Antibody Fv recognition of the Fe/S-biogenesis protein NfuA

Target, NfuA from the Terrabacteria group: MNNDIELRIKAIIDKVRPFLISDGGNLEFVKYEDNIVYVKLTGACQDCPMLDVTLKDGIEELIINEIPEVKEVKNID

Starting Fv, numbered sequentially along each chain: VH: QVQLQQSGAELVRPGTSVKMSCKAAGYKFTSKYMGWIKQRPGHGLEWIGDIDLSDGSTNYNEKFKVKATLTADTSSVTAYMQLSSLTSEDSAIYYCTRRSIFKIFYWGQGTLVTVSA VL: DIVMTQSPSSLAMSVGQKVTLSCKSSQSIDDDDLGEYQLAWYQQKPGQSPKMLVYFGDLTASGVPDRFIGSGSGTDFTLTISSVQAEDLADYFCQQSFKGPYTFGAGTKLELK

Computed backbone of the complex, before any changes:
Amino acid sequence: MNNDIELRIKAIIDKVRPFLISDGGNLEFVKYEDNIVYVKLTGACQDCPMLDVTLKDGIEELIINEIPEVKEVKNID
Amino acid sequence: QVQLQQSGAELVRPGTSVKMSCKAAGYKFTSKYMGWIKQRPGHGLEWIGDIDLSDGSTNYNEKFKVKATLTADTSSVTAYMQLSSLTSEDSAIYYCTRRSIFKIFYWGQGTLVTVSA
Amino acid sequence: DIVMTQSPSSLAMSVGQKVTLSCKSSQSIDDDDLGEYQLAWYQQKPGQSPKMLVYFGDLTASGVPDRFIGSGSGTDFTLTISSVQAEDLADYFCQQSFKGPYTFGAGTKLELK
């Protein structure tokens, strides 16, 4: 069920959030819709060009590896 | 599915070198670390080091910094490990891994290296 | 280096019994006491590569049966198998990835009694 998938997504996000907080960033779950995970990923003001790399190279890969139904993870404002 | 395919078993003499490969195949996520892990019976698992496939940068376990040299070919998504000055203590199964800062995602099937006089 | 100490070194069990495997780190492996641990548990059967069972201390990896339960904090971690099955007979290793060099425990061999 999508509810079970959403709970697993949130559990993963909760585990990775502290890594971003320690680097001055934050990660919030927004929604899961059409097999896409929407998050709000913010960093300290210095590193905005790296947000997409962090999302694609770390967080997205982890989520897709654990929940193959997920197609991608997108950052939204 | 991402899969890691390692090169075949090696039977080599002491004092020589061996180079093994690990090729990643699968969908889109190829920019992260490829790691290497040594396993000998009775000695458990030892992390050797990682190479970032995007820029070739390496991070070694100091224990292996002289013994192992990690390289990569980003166009073919292939990592290599060379072991130098082989001794009987280098006889082991060597696994490649693909990982991020969070966890190891995939393991290769292992390359058996046997160093025999 | 962070030393990972596993106990027992081997254990013989009957199918259906509860098993608890211990892994202790020589120092804390959490990030500023946020309760997030970079600790993993692996299962390895003869002739096979290790298979991840648990990561982040207590998240069960995709496709791993519910009977495998990771727990622990600070320096003390456990892997519990709530009801051992015949296919669970293997070597079990813990690993920290908090601080390089990333280190493994020496393992626990689980055997059928």

All structures and outcomes here are computed predictions, not laboratory measurements.

1. VH Phe105→Asp + VL Phe56→Pro makes predicted binding much weaker than in the starting Fv, which remains the template, the best design so far. There, VL Phe56 in CDR-L2 lies against target Lys15, Val16 and Phe19, while VH Phe105 in CDR-H3 has no persistent target contact. The variant cannot be placed reliably. Proline probably strips cover from a nonpolar patch, and aspartate may disturb CDR-H3, but their effects are not separated.

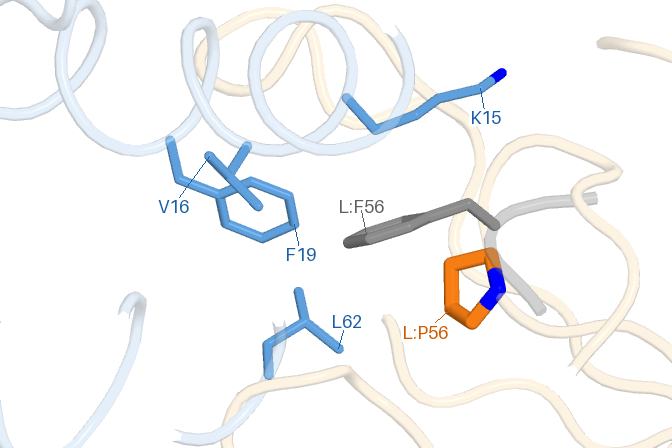
VL Phe56→Pro, overlaid on the template's pose, with the old side chain gray, the new one orange and target Lys15, Val16, Phe19 and Leu62 blue. In every panel, a dashed line is a polar contact in that particular model; the description keeps to bonds found in a majority of the models.

2. With VL Tyr55→Asn, the modelled interface deteriorates. This framework tyrosine, just before CDR-L2, rests against target Glu66, and without it the Fv has no well-defined binding position. Asparagine can form hydrogen bonds but lacks the reach and broad face of the ring, which suggests that polarity alone is insufficient here.

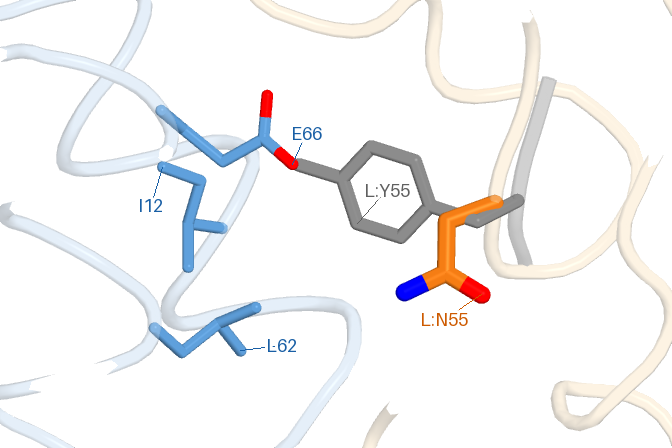
VL Tyr55→Asn with target Ile12, Leu62 and Glu66.

3. VL Phe56→Glu + VL Leu59→Gln gives far weaker predicted binding. In the template these CDR-L2 residues cover adjoining parts of a helix, the phenylalanine meeting target Lys15, Val16 and Phe19, and the leucine target Ala11, Ile12 and Lys15. No dependable arrangement emerges for the variant. Although glutamate could in principle pair with the lysine, burying polar groups on this largely hydrocarbon surface probably costs more than it returns.

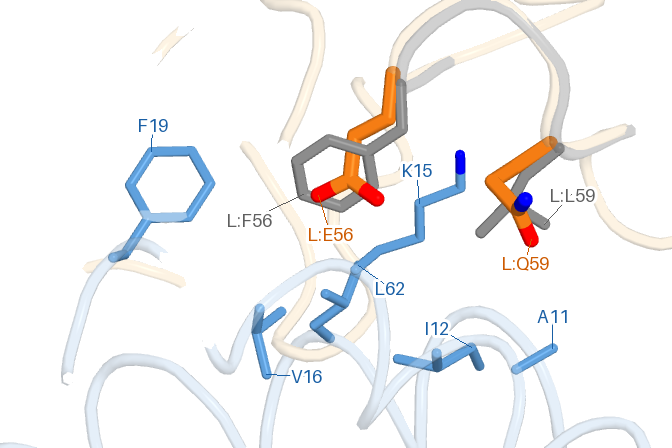
VL Phe56→Glu + VL Leu59→Gln on the template's pose, with target Ala11, Ile12, Lys15, Val16 and Phe19.

4. After VL Asp58→Gln + VL Ala61→Arg, predicted binding is weaker. Within CDR-L2, the aspartate forms a salt bridge with target Lys15 and the alanine only grazes target Glu66. Arginine might complement that glutamate, but the variant's placement is too uncertain to show such a pair. Loss of the negative charge, added bulk, or both could be responsible.

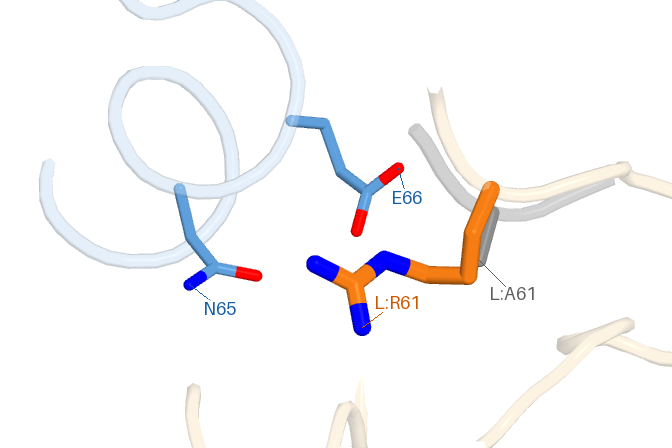
VL Ala61→Arg on the template's pose, beside target Asn65 and Glu66.

5. VH Phe102→Leu causes the modelled interface to deteriorate sharply. The CDR-H3 phenylalanine spans target Val16 and Phe19 on one helix and Gly58 and Ile59 on another, whereas the leucine variant finds no convincing fit. Because this lone substitution preserves hydrophobicity, the size and flat shape of the ring appear to be what the site requires.

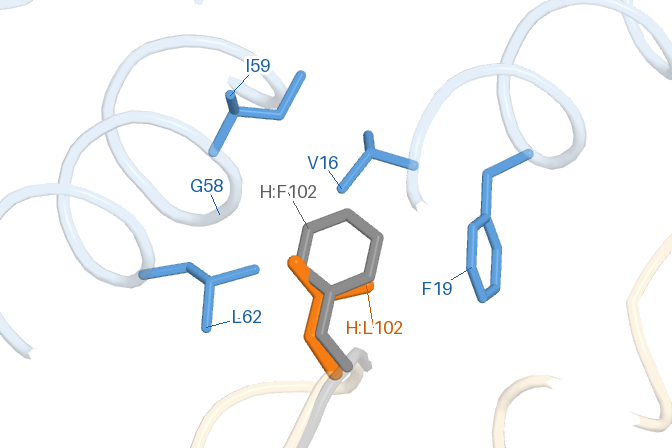
VH Phe102→Leu among target Val16, Phe19, Gly58, Ile59 and Leu62.

6. With VH Ile101→Glu + VL Glu36→Thr, predicted binding is stronger. VL Glu36 in CDR-L1 contacts target Pro18 and forms a salt bridge with target Lys15. Threonine instead hydrogen-bonds to that lysine's backbone and nestles against both it and target Phe19. In CDR-H3, VH Glu101 brushes target Thr54 and Gly58, where isoleucine has no lasting contact, and elsewhere VL Phe56 reaches target Leu62. A compact fit may outweigh the lost ion pair, though neither substitution is tested alone. Both enter the template.

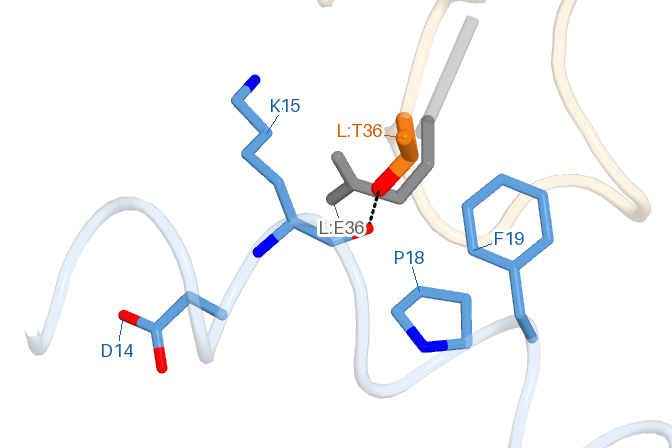
VL Glu36→Thr with target Asp14, Lys15, Pro18 and Phe19.

7. VH Tyr27→Phe + VL Phe56→Leu leaves predicted binding much weaker. VL Leu56 only skims target Val16, where the ring covers target Lys15, Val16, Phe19 and Leu62. In CDR-H1, VH residue 27 loses a faint contact with target Glu60. VL Leu59 also parts from target Ala11 and Ile12, the VH Tyr106 hydrogen bond moves from target Asn65 to Glu61, and VH Phe29 meets target Glu60 and Glu61. Loosened CDR-L2 packing is a plausible cause, although the lost tyrosine hydroxyl may contribute.

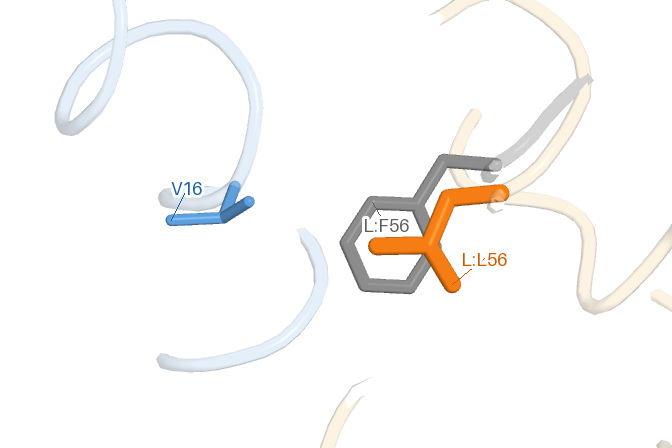
VL Phe56→Leu near target Val16, with the template overlaid on the variant's pose.

8. For VH Lys32→Ser + VL Asp33→Gly, predicted binding is essentially unchanged. Neither original residue, in CDR-H1 and CDR-L1 respectively, holds the target steadily, and nor does the glycine, but the serine hydrogen-bonds to target Glu61. The Fv shifts, bringing VH Phe102 and VH Lys103 against target Leu62, with that lysine also bonding to target Asn65. In exchange, VH Lys28 loses its salt bridge to target Glu60, VH Ile104 leaves target Leu62, and VL Thr36 no longer rests on target Lys15. Gains and losses seem to cancel, and the template is kept.

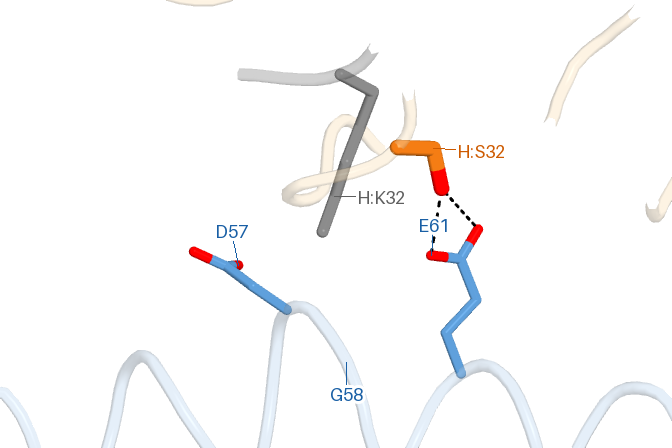
VH Lys32→Ser with target Asp57, Gly58 and Glu61.

9. On introducing VH Ile104→Ser + VL Asp58→Tyr, the modelled interface deteriorates greatly. The CDR-H3 isoleucine supplies nonpolar contact with target Leu62, and the aspartate pairs with target Lys15. Small, polar serine and uncharged tyrosine seem poorly suited to those respective roles. With no trustworthy geometry for the variant, the loss cannot be traced to either one.

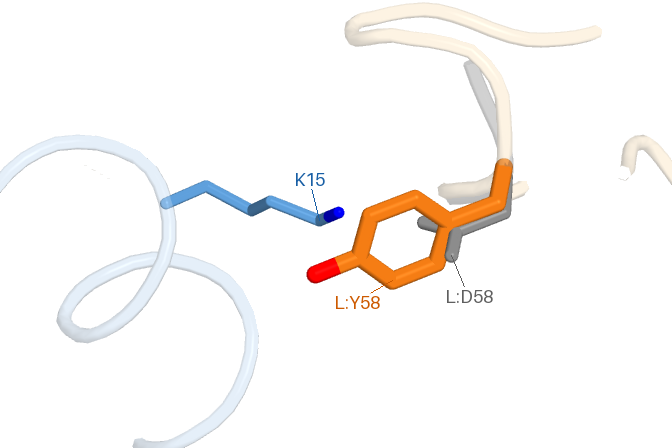
VL Asp58→Tyr on the template's pose, next to target Lys15.

10. VL Leu59→Tyr results in far weaker predicted binding. Leucine fits against target Ala11, Ile12 and Lys15, while the tyrosine variant has no reliable docking position. The likely difficulty is a longer, rigid side chain with a polar tip in a space suited to a branched aliphatic group.

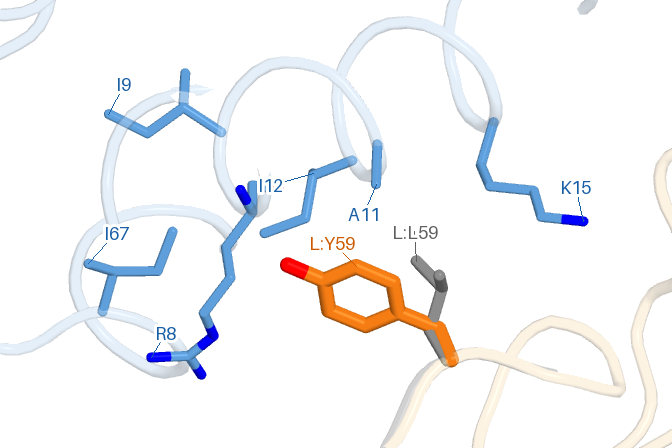
VL Leu59→Tyr on the template's pose, with target residues including Ala11, Ile12 and Lys15.

11. With VL Asp31→Phe, the modelled interface improves. The CDR-L1 aspartate makes no sustained contact, but phenylalanine lies across target Pro18, Phe19 and Ser22. The VL Gly35 backbone also gains a hydrogen bond to target Lys15, while VL Phe56 relinquishes target Leu62. The benefit belongs to this single substitution, probably because it extends the buried nonpolar surface along the helix, and it joins the template.

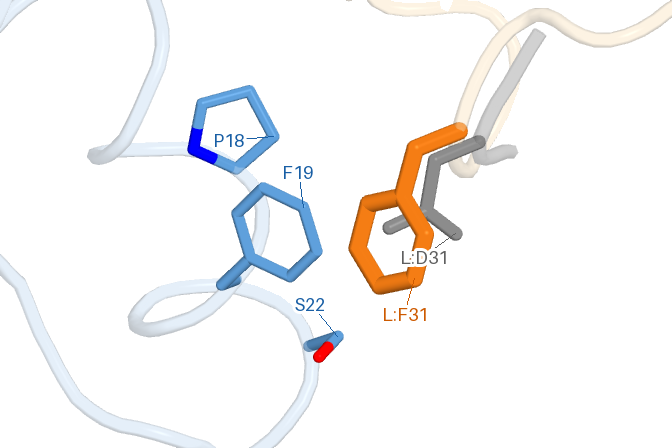
VL Asp31→Phe with target Pro18, Phe19 and Ser22.

12. VH Glu101→Asp + VL Phe31→Ser makes predicted binding weaker. Serine keeps only a glancing contact with target Phe19 and loses target Pro18 and Ser22. The shorter acid in CDR-H3 still brushes target Gly58 but no longer Thr54. The result fits the value of nonpolar bulk at VL position 31, although the VH substitution may share in the loss.

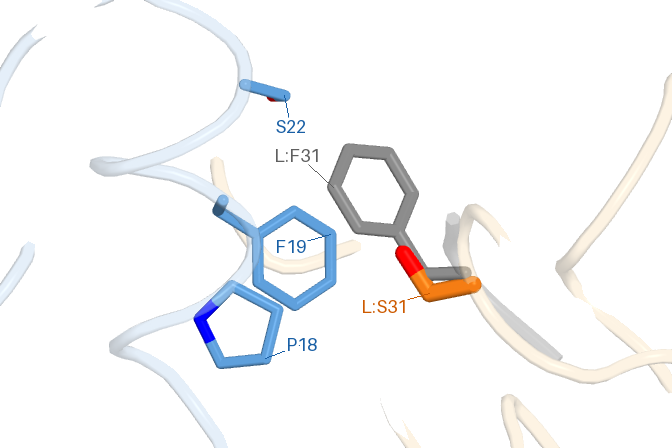
VL Phe31→Ser beside target Pro18, Phe19 and Ser22.

13. Under VL Phe31→Ile + VL Gly35→Gln, predicted binding stays about level. Isoleucine retains target Pro18 and Phe19, though not Ser22, and glutamine preserves the backbone hydrogen bond to target Lys15, which needs no particular side chain. VL Thr36 trades target Phe19 for Pro18, and a hydrogen bond from VH Thr30 replaces the VH Phe29 contact with target Asp57. An aliphatic group thus appears adequate at VL position 31, but neither substitution is carried forward.

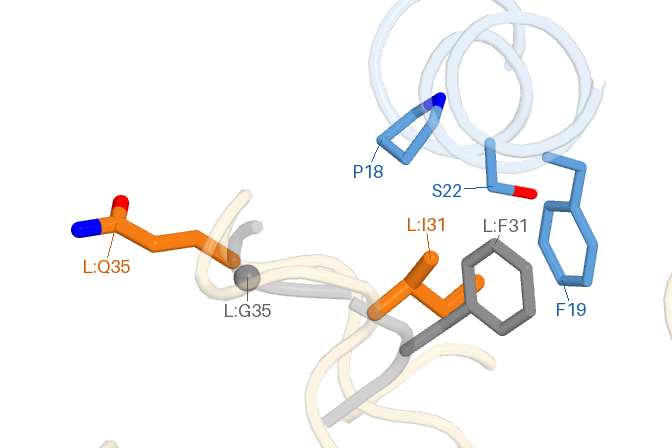
VL Phe31→Ile + VL Gly35→Gln with target Pro18, Phe19 and Ser22.

14. VH Lys32→Asp + VL Leu34→Ser has little effect on predicted binding, and the template stands. VH residue 32 lacks a steady partner with either charge, and serine in CDR-L1 meets target Pro18 as leucine does, which may explain the tolerance. VH Phe102 and VH Lys103 take over target Leu62 from VH Ile104, and VH Lys103 bonds to target Asn65. The VH Arg98 salt bridge to target Glu61 and the VL Gly35 hydrogen bond to target Lys15 disappear.

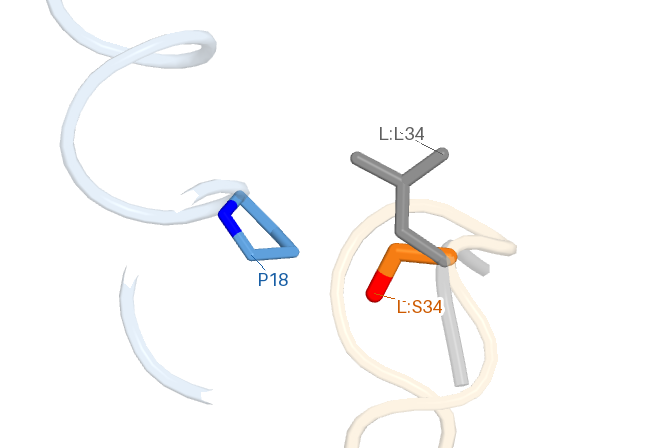
VL Leu34→Ser next to target Pro18.

15. With VL Phe56→Glu + VL Ser62→Tyr, the modelled interface deteriorates severely. The CDR-L2 serine sits against target Glu66 and bonds to it through the backbone, a close approach that tyrosine could obstruct. Glutamate again puts a charge where the ring covers target Lys15, Val16 and Phe19. Either could be damaging, and the variant's binding mode remains unresolved.

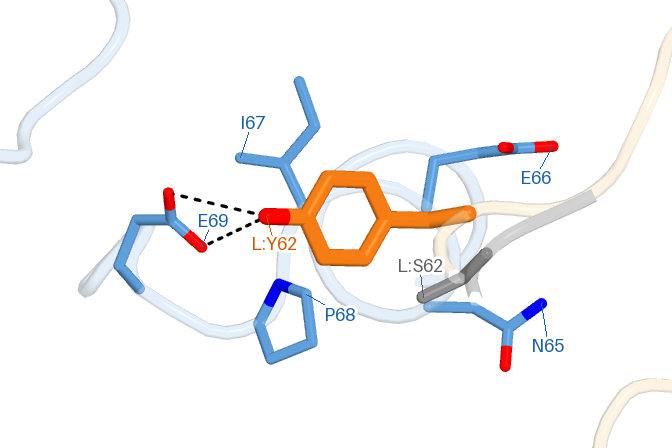
VL Ser62→Tyr with target Asn65, Glu66, Ile67, Pro68 and Glu69.

16. VH Ser100→Asn + VL Gln38→Leu yields stronger predicted binding, and both are retained. Asparagine in CDR-H3 just reaches target Leu62, where serine has no regular partner, while leucine in CDR-L1 touches target Phe19 more lightly than glutamine does. VL Leu34 gains target Ile21, but VL Thr36 loses target Phe19, VH Phe29 loses target Asp57, and VH Glu101 approaches the like-charged target Glu61. These mixed contacts do not readily explain the gain.

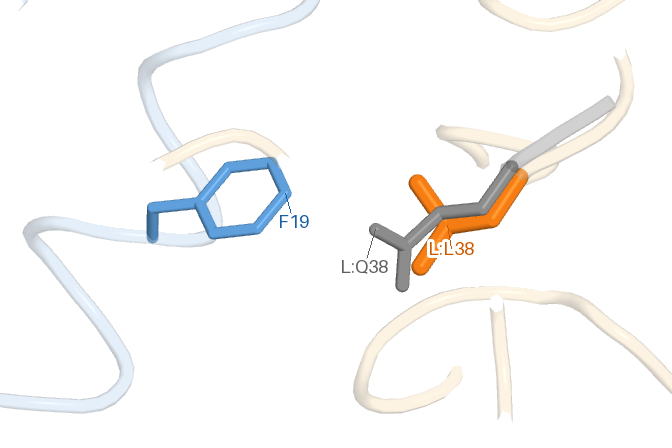
VL Gln38→Leu beside target Phe19.

The best design overall is variant 16, with much stronger predicted binding than the starting Fv. It carries VH Ser100→Asn + VH Ile101→Glu + VL Asp31→Phe + VL Glu36→Thr + VL Gln38→Leu.

Final Fv: VH: QVQLQQSGAELVRPGTSVKMSCKAAGYKFTSKYMGWIKQRPGHGLEWIGDIDLSDGSTNYNEKFKVKATLTADTSSVTAYMQLSSLTSEDSAIYYCTRRNEFKIFYWGQGTLVTVSA VL: DIVMTQSPSSLAMSVGQKVTLSCKSSQSIDFDDLGTYLLAWYQQKPGQSPKMLVYFGDLTASGVPDRFIGSGSGTDFTLTISSVQAEDLADYFCQQSFKGPYTFGAGTKLELK

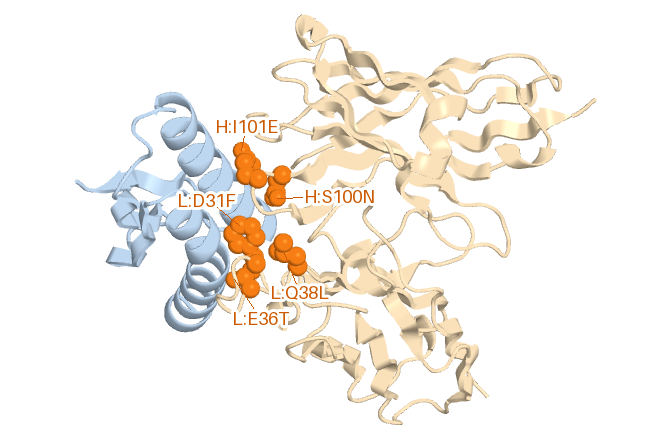
The final complex, with the target pale blue, the Fv pale orange and side chains that differ from the start as orange spheres.

Against NfuA, the predictions favor nonpolar side chains fitted to its helical surface. They favor an aromatic ring at VH position 102, against target Val16, Phe19, Gly58, Ile59 and Leu62, and apparently at VL position 56, although every replacement there comes with a second substitution. Leucine suits VL position 59, tyrosine suits VL position 55, and phenylalanine, or probably isoleucine, at VL position 31 covers target Pro18 and Phe19. Evidence from paired substitutions also supports keeping VH Ile104 on target Leu62.

Around this core, the favored model supplies polar partners. VL Asp58 meets the charge of target Lys15, VL Thr36 bonds to its backbone, and the small VL Ser62 approaches target Glu66. VH Tyr27, Lys28, Thr30 and Arg98 engage the acidic patch of target Asp57, Glu60 and Glu61, and VH Tyr106 bonds to target Asn65, though none of these is tested alone. VH position 32 and VL positions 33 to 35 appear tolerant. The predictions argue against shrinking the central rings, putting charged or polar groups in place of the hydrophobic core, and enlarging VL Leu59 to tyrosine.